# Fitting a helical minibinder to a DUF4188 protein

A tryptophan sits on a loop of our target, a bacterial DUF4188 domain-containing protein, just ahead of a helical stretch rich in aromatics and prolines. Facing it is a 76-residue minibinder with four helices. Every complex here is modelled, and every binding outcome is a prediction rather than a measurement.

Target sequence: MVIPMPPIDPRRMSARIEGDFVVFLIGLRINAWHKPQKWFPALMAMPRMLQELAARPVEETGFLGHNGLNRHCIVQYWRSFDHLESYARAPDRSHFPAWTAFNARMKDSRGDVGIWHETYLVRAGDFEAIYSGMPPYGLGRVAERVPATGSRNAARGRLRTTAPTRD

Starting binder: EDEFIFNLFFGSPEDFKEVVLELEESGRLELLKEVLKEYYEALEEGDTEYFEDFDEEDIKEFFEFLKEFIRVLEEF

Computed backbone of the complex, before any changes:
């Protein structure tokens, strides 16, 4: 009768996004699993942040979207570092008190909860992405997915720069 | 089973299963279950002394989280 299809695209797909953007990797590692009072507030800060960002237009937040990668990593895509920094310092947002309390507790923590982040500023065209047999994933969840044909068939062709060049 | 737990911690059911297996192999899974049940029972009785840094809404959310997390872990 009906066979559920996986939500994947069997074609080789790439991602297209105009302009500069920011890749922000963030996550936590629960080192003392038996102390949920230590890690639960930190864990809840992220869903609260993501819900508020999703409810507002990208023109206001600069938040392009996110993807959970694994148990220690969520990738976020931002229009610019200024947008990311402005959000992180917005004192009247509902997620801000939890974020502030989390940072204070982490300064006192002896590794019961680990936190990390890495920020990468990407100039227009200085990326490439390829997906095959994948649902929307990573950058492909926030950028336009396009077939990897023609100049997009190989990684070097997908590495485009719109930045001015000297020759 | 429940996507809420998986999405909070791990991004996928496969990642969650890996964490559970690591806890089981290291002998920590039963300790975690016991601690979660202890906290759940304390909050069910209104005892919040272990959670001084939590406000009322945080305690309410944590209680609901404990119910769901215990339920998911019992299947392992």
């Amino acid at each position: 009768m009906v066979i559920p299809m996986p939500p994947i695209d069997p074609r080789r797909m790439s991602a297209r996004i105009e302009g500069d953007f920011v890749v922000f990797l963030i996550g936590l590692r629960i080192n003392a699993w038996h102390k949920p009072q230590k890690w639960f507030p930190a864990l809840m800060a992220m869903p609260r942040m993501l819900q508020e960002l999703a409810a507002r237009p990208v023109e206001e937040t600069g938040f392009l979207g996110h993807n959970g990668l694994n148990r220690h990593c969520i990738v976020q895509y931002w229009r610019s570092f200024d947008h990311l920094e402005s959000y992180a310092r917005a004192p009247d947002r509902s997620h801000f008190p939890a974020w502030t309390a989390f940072n204070a507790r982490m300064k006192d923590s002896r590794g019961d909860v680990g936190i990390w982040h890495e920020t990468y500023l990407v100039r227009a065209g200085d990326f490439e992405a390829i997906y095959s047999g994948m649902p929307p994933y990573g950058l492909g969840r926030v950028a336009e997915r396009v077939p990897a044909t023609g100049s997009r068939n190989a990684a070097r062709g997908r590495l485009r720069t719109t930045a001015p060049t000297r020759d | 089973e429940d996507e809420f737990i998986f999405n909070l911690f791990f991004g996928s059911p496969e990642d969650f299963k890996e964490v559970v297996l690591e806890l089981e192999e290291s002998g920590r899974l039963e300790l975690l279950k016991e601690v979660l049940k202890e906290y759940y029972e304390a909050l069910e009785e209104g005892d919040t002394e272990y959670f001084e840094d939590f406000d009322e809404e945080d305690i309410k959310e944590f209680f609901e989280f404990l119910k769901e997390f215990i339920r998911v872990l019992e299947e392992f």

Mutations always refer to the binder. Each variant is built on the best design so far and compared with it.

## The aromatic core

Problem: Does Phe4Glu/Phe62Tyr leave predicted binding better or worse?

Solution: Worse, and the model cannot place the binder confidently. Phe4 had no steady contact, whereas Phe62 lay against the target's Pro36 and Phe40. A hydroxyl may be unwelcome on that nonpolar surface, though neither mutation is tested alone.

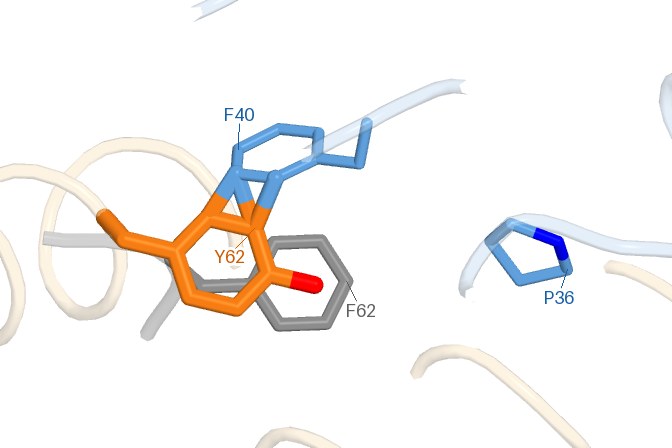
Phe62Tyr beside the target's Pro36 and Phe40, with the old side chain gray, the new one orange and target residues blue. Throughout, dashed lines are the polar contacts of just the one model drawn; the text counts only contacts that most of the models share.

Problem: Is the binder expected to bind better with Phe9Leu/Glu18Ile/Glu22Ala/Phe51His?

Solution: No, far worse, with no reliable pose. Phe9 nestled among the target's Ile30, Trp33, Trp39 and Leu43, both glutamates paired with its Arg71, and Phe51 touched its Gln37. Any of these changes could be responsible.

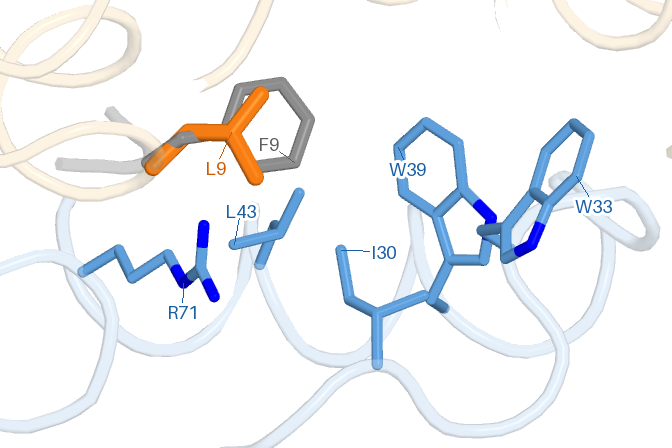
Phe9Leu with the target's Ile30, Trp33, Trp39 and Leu43.

## Helix 1 and its surroundings

Problem: Would Leu8Gly/Phe9Asp/Glu22Gln be predicted to outcompete the starting design?

Solution: No, it would plausibly lose, and its placement is uncertain. Glycine removes the side chain that met the target's Pro47, aspartate puts charge where a ring sat among hydrophobic residues, and glutamine cannot keep the salt bridge to the target's Arg71.

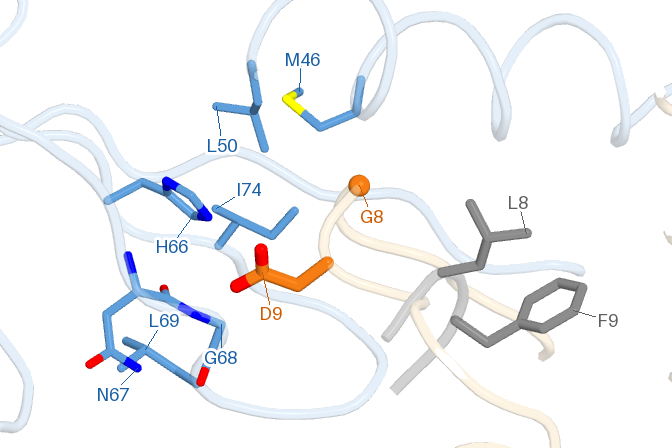
Phe9Asp and Leu8Gly laid onto the earlier pose, near the target's Met46, Leu50, Leu69 and Ile74.

Problem: With Leu8Phe/Glu52Pro, is modelled binding tightened or loosened?

Solution: Tightened, by the look of it, and both mutations carry forward. Leu8 reached only the target's Pro47, while Phe8 also covers Met46, Leu50 and Ile74. Filling this greasy patch is the likely benefit. Loop residue 52 makes no steady contact before or after, but proline could help by stiffening the loop.

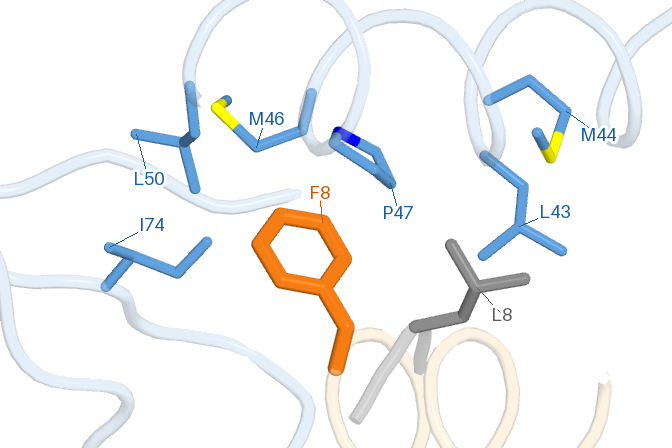
Leu8Phe with the target's Met46, Pro47, Leu50 and Ile74.

Problem: Could Phe8His/Glu18Lys/Leu32Ala/Phe65Glu cost the binder some of its predicted grip?

Solution: Yes, a great deal, and no convincing pose emerges. Phe8 becomes more polar, lysine brings like charge to the target's Arg71, and Leu32 is cut short beside its Trp33. Glutamate also replaces a ring that rested on the target's Trp39, Phe40 and Leu43, probably a costly place for a charge.

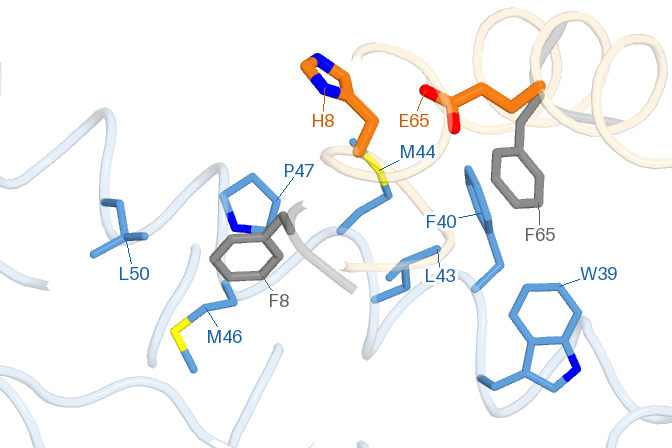
Phe8His and Phe65Glu laid onto the earlier pose, with the target's Trp39, Phe40, Leu43 and Pro47.

Problem: Does the prediction come out better or worse with Phe4Glu/Phe9Val/Glu61Met?

Solution: Better, so this becomes the best design so far. Phe9 lay against the target's Leu28, Ile30 and Leu43. Val9 meets Trp33 and Leu43 and makes a backbone hydrogen bond to Arg71, while the binder's Phe8 picks up the target's loop from Leu69 to Arg71. The smaller valine may let helix 1 settle differently.

Met61 gives up a salt bridge to the target's Arg48 but adds Met44 to its Phe40 contact, and Glu4 lets go of the target's Pro47. The credit cannot be divided, although Phe4Glu is evidently tolerable here.

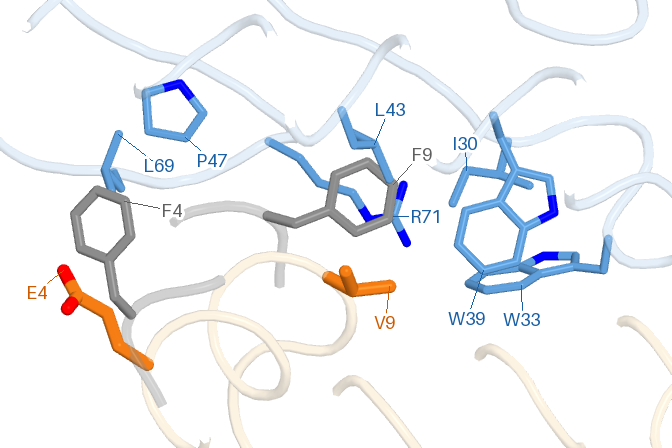
Phe9Val and Phe4Glu with the target's Trp33, Leu43, Pro47 and Arg71.

## The surface from Trp33 to Pro41

Problem: Does Leu32Ala/Tyr39His improve predicted binding?

Solution: No, it makes it worse. Leu32 covered the target's Trp33 and His34, whereas alanine only grazes His34. The binder's His39 still touches the target's Pro36 but loses tyrosine's packing and hydrogen bond with Gln37. Both replacements seem too short.

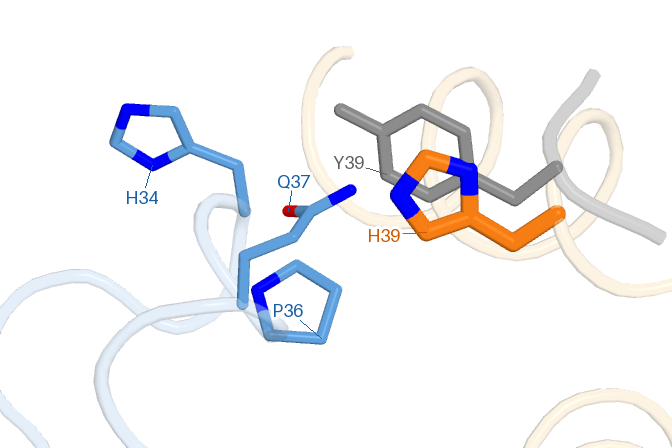
Tyr39His with the target's His34, Pro36 and Gln37.

Problem: Would Phe54Leu/Asp58Thr beat the best design so far in a modelled contest for the target?

Solution: No, it would plausibly lose. Phe54 spanned the target's Gln37, Phe40 and Pro41, and leucine keeps only Pro41. Thr58 loses the salt bridge to the target's Arg48 and merely brushes that residue and Phe40, apparently gaining little in return.

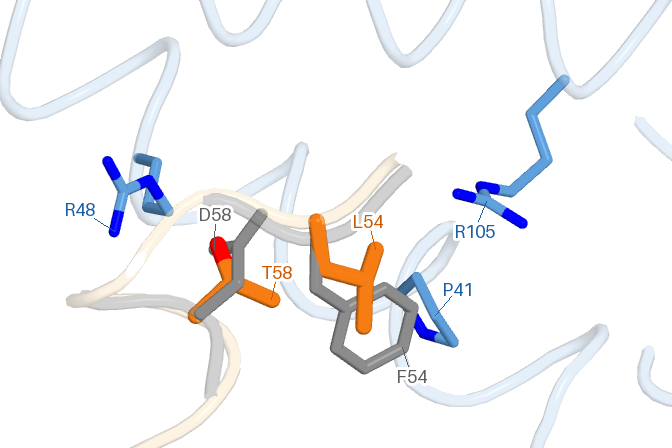
Phe54Leu and Asp58Thr near the target's Pro41 and Arg48, with the old binder laid onto the new pose.

Problem: Is predicted binding tighter or looser with Phe10Asn/Glu22Arg/Phe54Leu/Phe65Tyr?

Solution: Much looser, it seems, with no trustworthy pose. Besides shrinking Phe54 again, this variant removes a ring from the target's Trp33, reverses a charge that paired with its Arg29, and adds a hydroxyl near its Trp39 and Phe40.

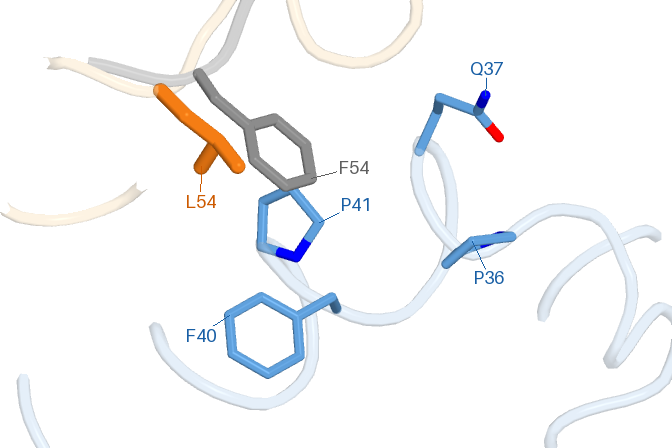
Phe54Leu laid onto the earlier pose, with the target's Gln37, Phe40 and Pro41.

Problem: Could Glu4Asp/Phe54Glu/Phe69Asn weaken the modelled grip?

Solution: Yes, greatly, and the binder finds no dependable position. Glu4 had no steady partner, so the lost rings are likelier causes. Phe54 covered the target's Phe40 and Pro41, and Phe69 its Trp33 and Trp39, surfaces that small polar side chains should cover poorly.

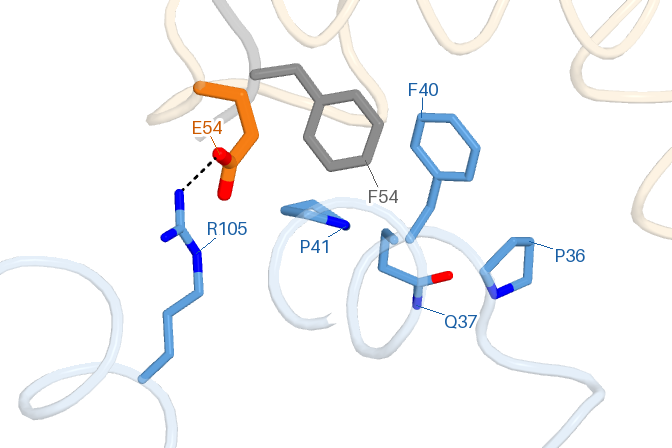
Phe54Glu with the target's Gln37, Phe40 and Pro41.

## The patches around Leu43 and Phe40

Problem: Is binding predicted to be better or worse with Glu4Tyr/Phe8Trp/Phe51Ile/Phe62Tyr?

Solution: Far worse. Trp8 keeps phenylalanine's contacts, adds the target's Ile74 and hydrogen bonds to the backbone of its Leu43, while Tyr4 reaches its Leu69. But the pose shifts: Ile51 and Phe54 no longer meet the target's Gln37, and Tyr62 loses its Pro36. Gains on helix 1 apparently fail to repay losses elsewhere.

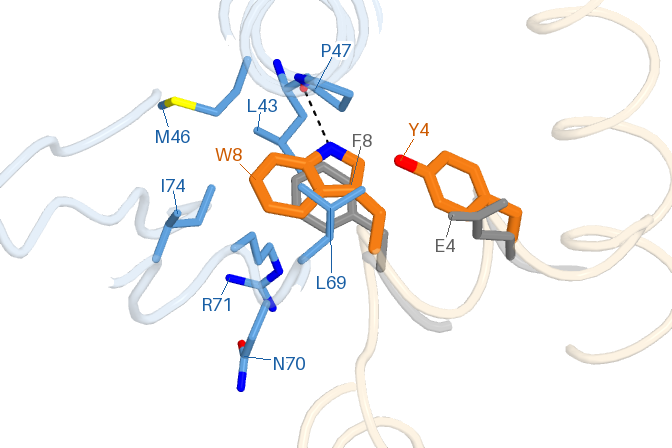
Phe8Trp and Glu4Tyr with the target's Leu43, Pro47, Leu69 and Ile74.

Problem: Should we expect better binding from Leu32Ala/Asp58Leu/Phe62Tyr?

Solution: No, worse. Ala32 loses the target's Trp33, Leu58 trades the Arg48 salt bridge for packing on the target's Phe40, Pro41 and Met44, and Tyr62 keeps phenylalanine's partners. The contacts do not single out a cause, though Leu32Ala and Phe62Tyr have both appeared in earlier losses.

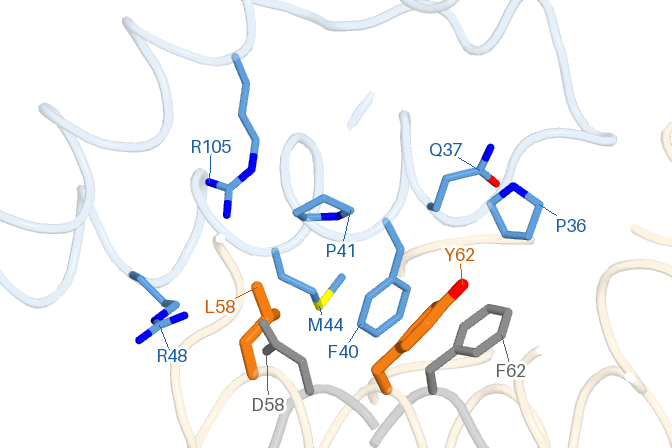
Asp58Leu and Phe62Tyr with the target's Pro36, Phe40, Met44 and Arg48.

Problem: Would Glu4Lys/Val9Ala/Phe62Glu be expected to outcompete the best design so far?

Solution: No, it would plausibly lose by a wide margin, and its pose is unresolved. Position 4 had no steady contact, but alanine offers less to the target's Trp33 and Leu43, and glutamate brings charge to its nonpolar Pro36 and Phe40.

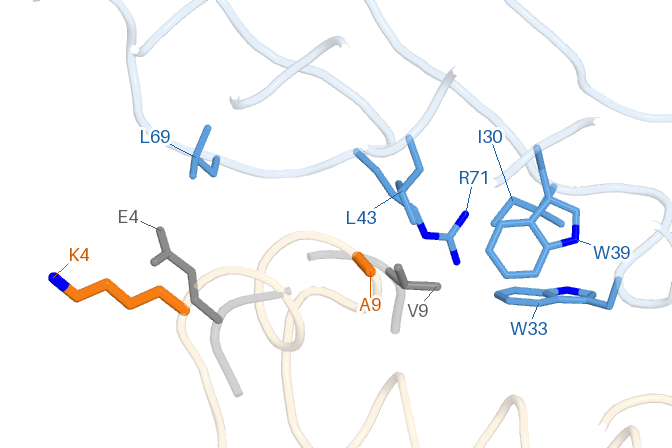
Val9Ala and Glu4Lys with the target's Trp33, Trp39, Leu43 and Arg71.

Problem: Does Val9Tyr/Phe62Met tighten or loosen computed binding?

Solution: It appears to loosen it sharply. Tyr9 hydrogen bonds to the backbone of the target's Leu43 and reaches Pro47, but abandons Trp33 and the backbone bond to Arg71. The binder's Phe8 also loses the target's Leu43, Asn70 and Arg71, suggesting that tyrosine crowds its neighbour. Met62 keeps the same partners, though without a ring.

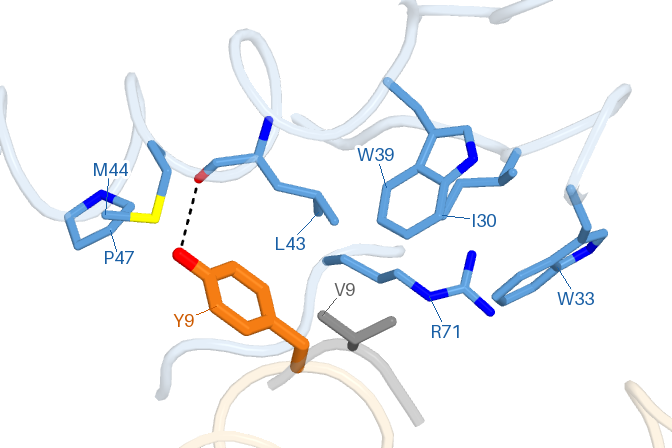
Val9Tyr with the target's Trp33, Leu43, Pro47 and Arg71.

Problem: Could Glu4Gln/Leu31His/Asp58Leu/Phe69Trp cost the binder any predicted grip?

Solution: No, the grip tightens, and all four mutations carry forward. Positions 4 and 31 make no steady contact in either form. Leu58 again exchanges the Arg48 salt bridge for the target's Phe40, Pro41 and Met44. The binder's Trp69 keeps the target's Trp39 and swaps Trp33 for Pro36. Broader hydrophobic cover is a reasonable explanation, and it suggests Leu58 was not what hurt the earlier variant.

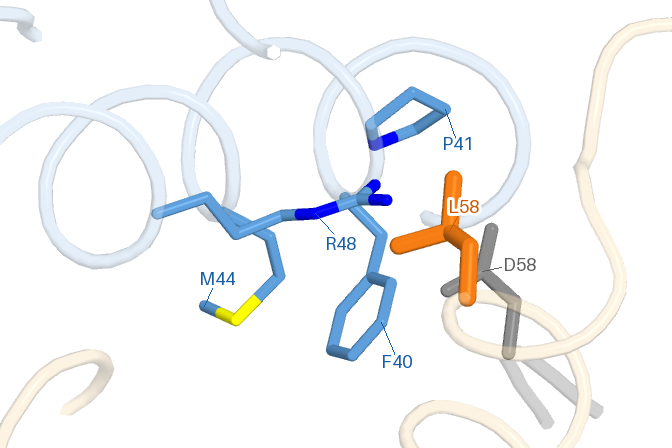
Asp58Leu with the target's Phe40, Pro41, Met44 and Arg48.

## The contacts near Trp33 and His34

Problem: Does Phe8Tyr/Val9Leu/Leu32Lys/Tyr50Lys leave modelled binding better or worse?

Solution: Far worse, despite new hydrogen bonds involving backbone atoms, from Tyr8, Lys32 and Lys50 to the target's Leu43, Trp33 and Gln37 respectively. Tyr8 loses the target's Met46, Leu9 leaves its Trp33 and Trp39 for Phe40, and Lys32 loses its Pro36. The binder's Leu23 also slips off Trp33 and His34. The lost packing probably outweighs the polar gains.

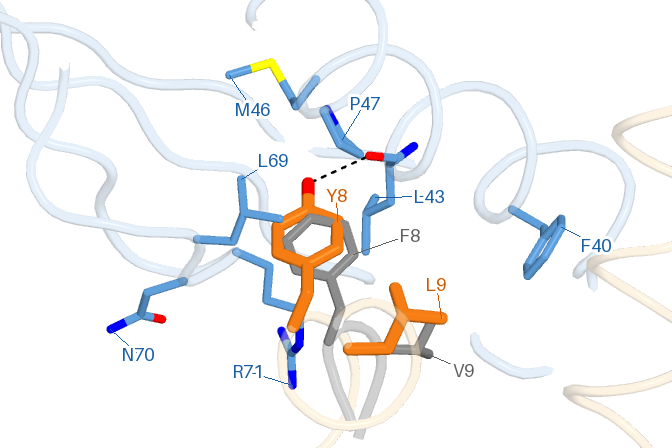
Phe8Tyr and Val9Leu with the target's Phe40, Leu43, Met46 and Arg71.

Problem: Is binding predicted to improve with Phe10Leu/Leu23Ala/Glu57Gln/Phe65Met?

Solution: No, it is far worse. Positions 10 and 23 both release the target's Trp33, as does the unchanged Val9. Ala23 also loses the target's His34, and Gln57 cannot keep the salt bridge to its Arg48. Met65 retains the target's Trp39 and Phe40, so uncovering Trp33 looks a likelier cause.

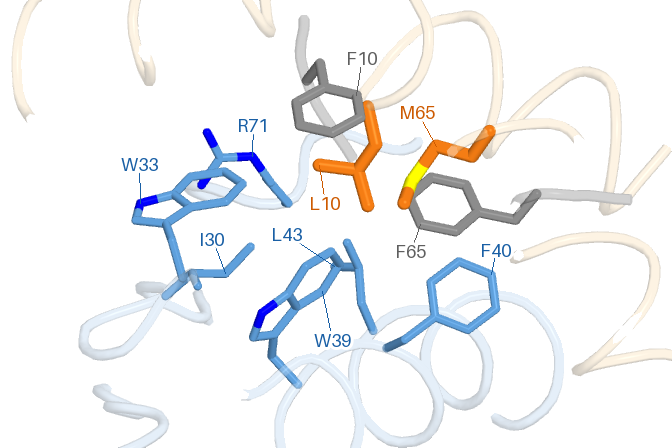
Phe65Met and Phe10Leu with the target's Trp33, Trp39, Phe40 and Arg71.

## The whole interface

The best design overall is the Glu4Gln/Leu31His/Asp58Leu/Phe69Trp variant, which inherits Leu8Phe, Glu52Pro, Phe9Val and Glu61Met. It has a confidently modelled interface and is predicted to bind far better than the starting design.

Final binder: EDEQIFNFVFGSPEDFKEVVLELEESGRLEHLKEVLKEYYEALEEGDTEYFPDFDEELIKMFFEFLKEWIRVLEEF

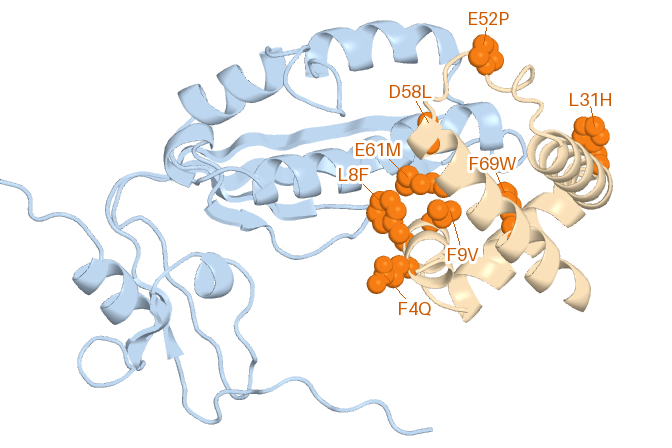
The whole final complex, with the target pale blue, the binder pale orange and side chains that differ from the start as orange spheres.

The predictions favor broad, well-fitted hydrophobic cover, though mutations always came in groups, so each preference is an inference. On helix 1, they favor phenylalanine at 8, against the target's Leu43, Met46, Pro47 and the loop from Leu69 to Arg71, with a compact valine at 9. The binder's Phe10, Val19 and Leu23 cover the target's Trp33, and Leu32 meets its His34 and Pro36.

The target's helical face, from Pro36 to Met44, appears to want aromatics at binder positions 54, 62, 65 and 69, with leucine at 58 and methionine at 61. Polar partners suit the rim, where the binder's Tyr39 hydrogen bonds to the target's Gln37, and Asp55 and Glu57 pair with its Arg48.

The predictions argue against putting charge on the hydrophobic face, replacing Phe62, shrinking Phe54 or the side chains around the target's Trp33, and giving up packing to gain a hydrogen bond.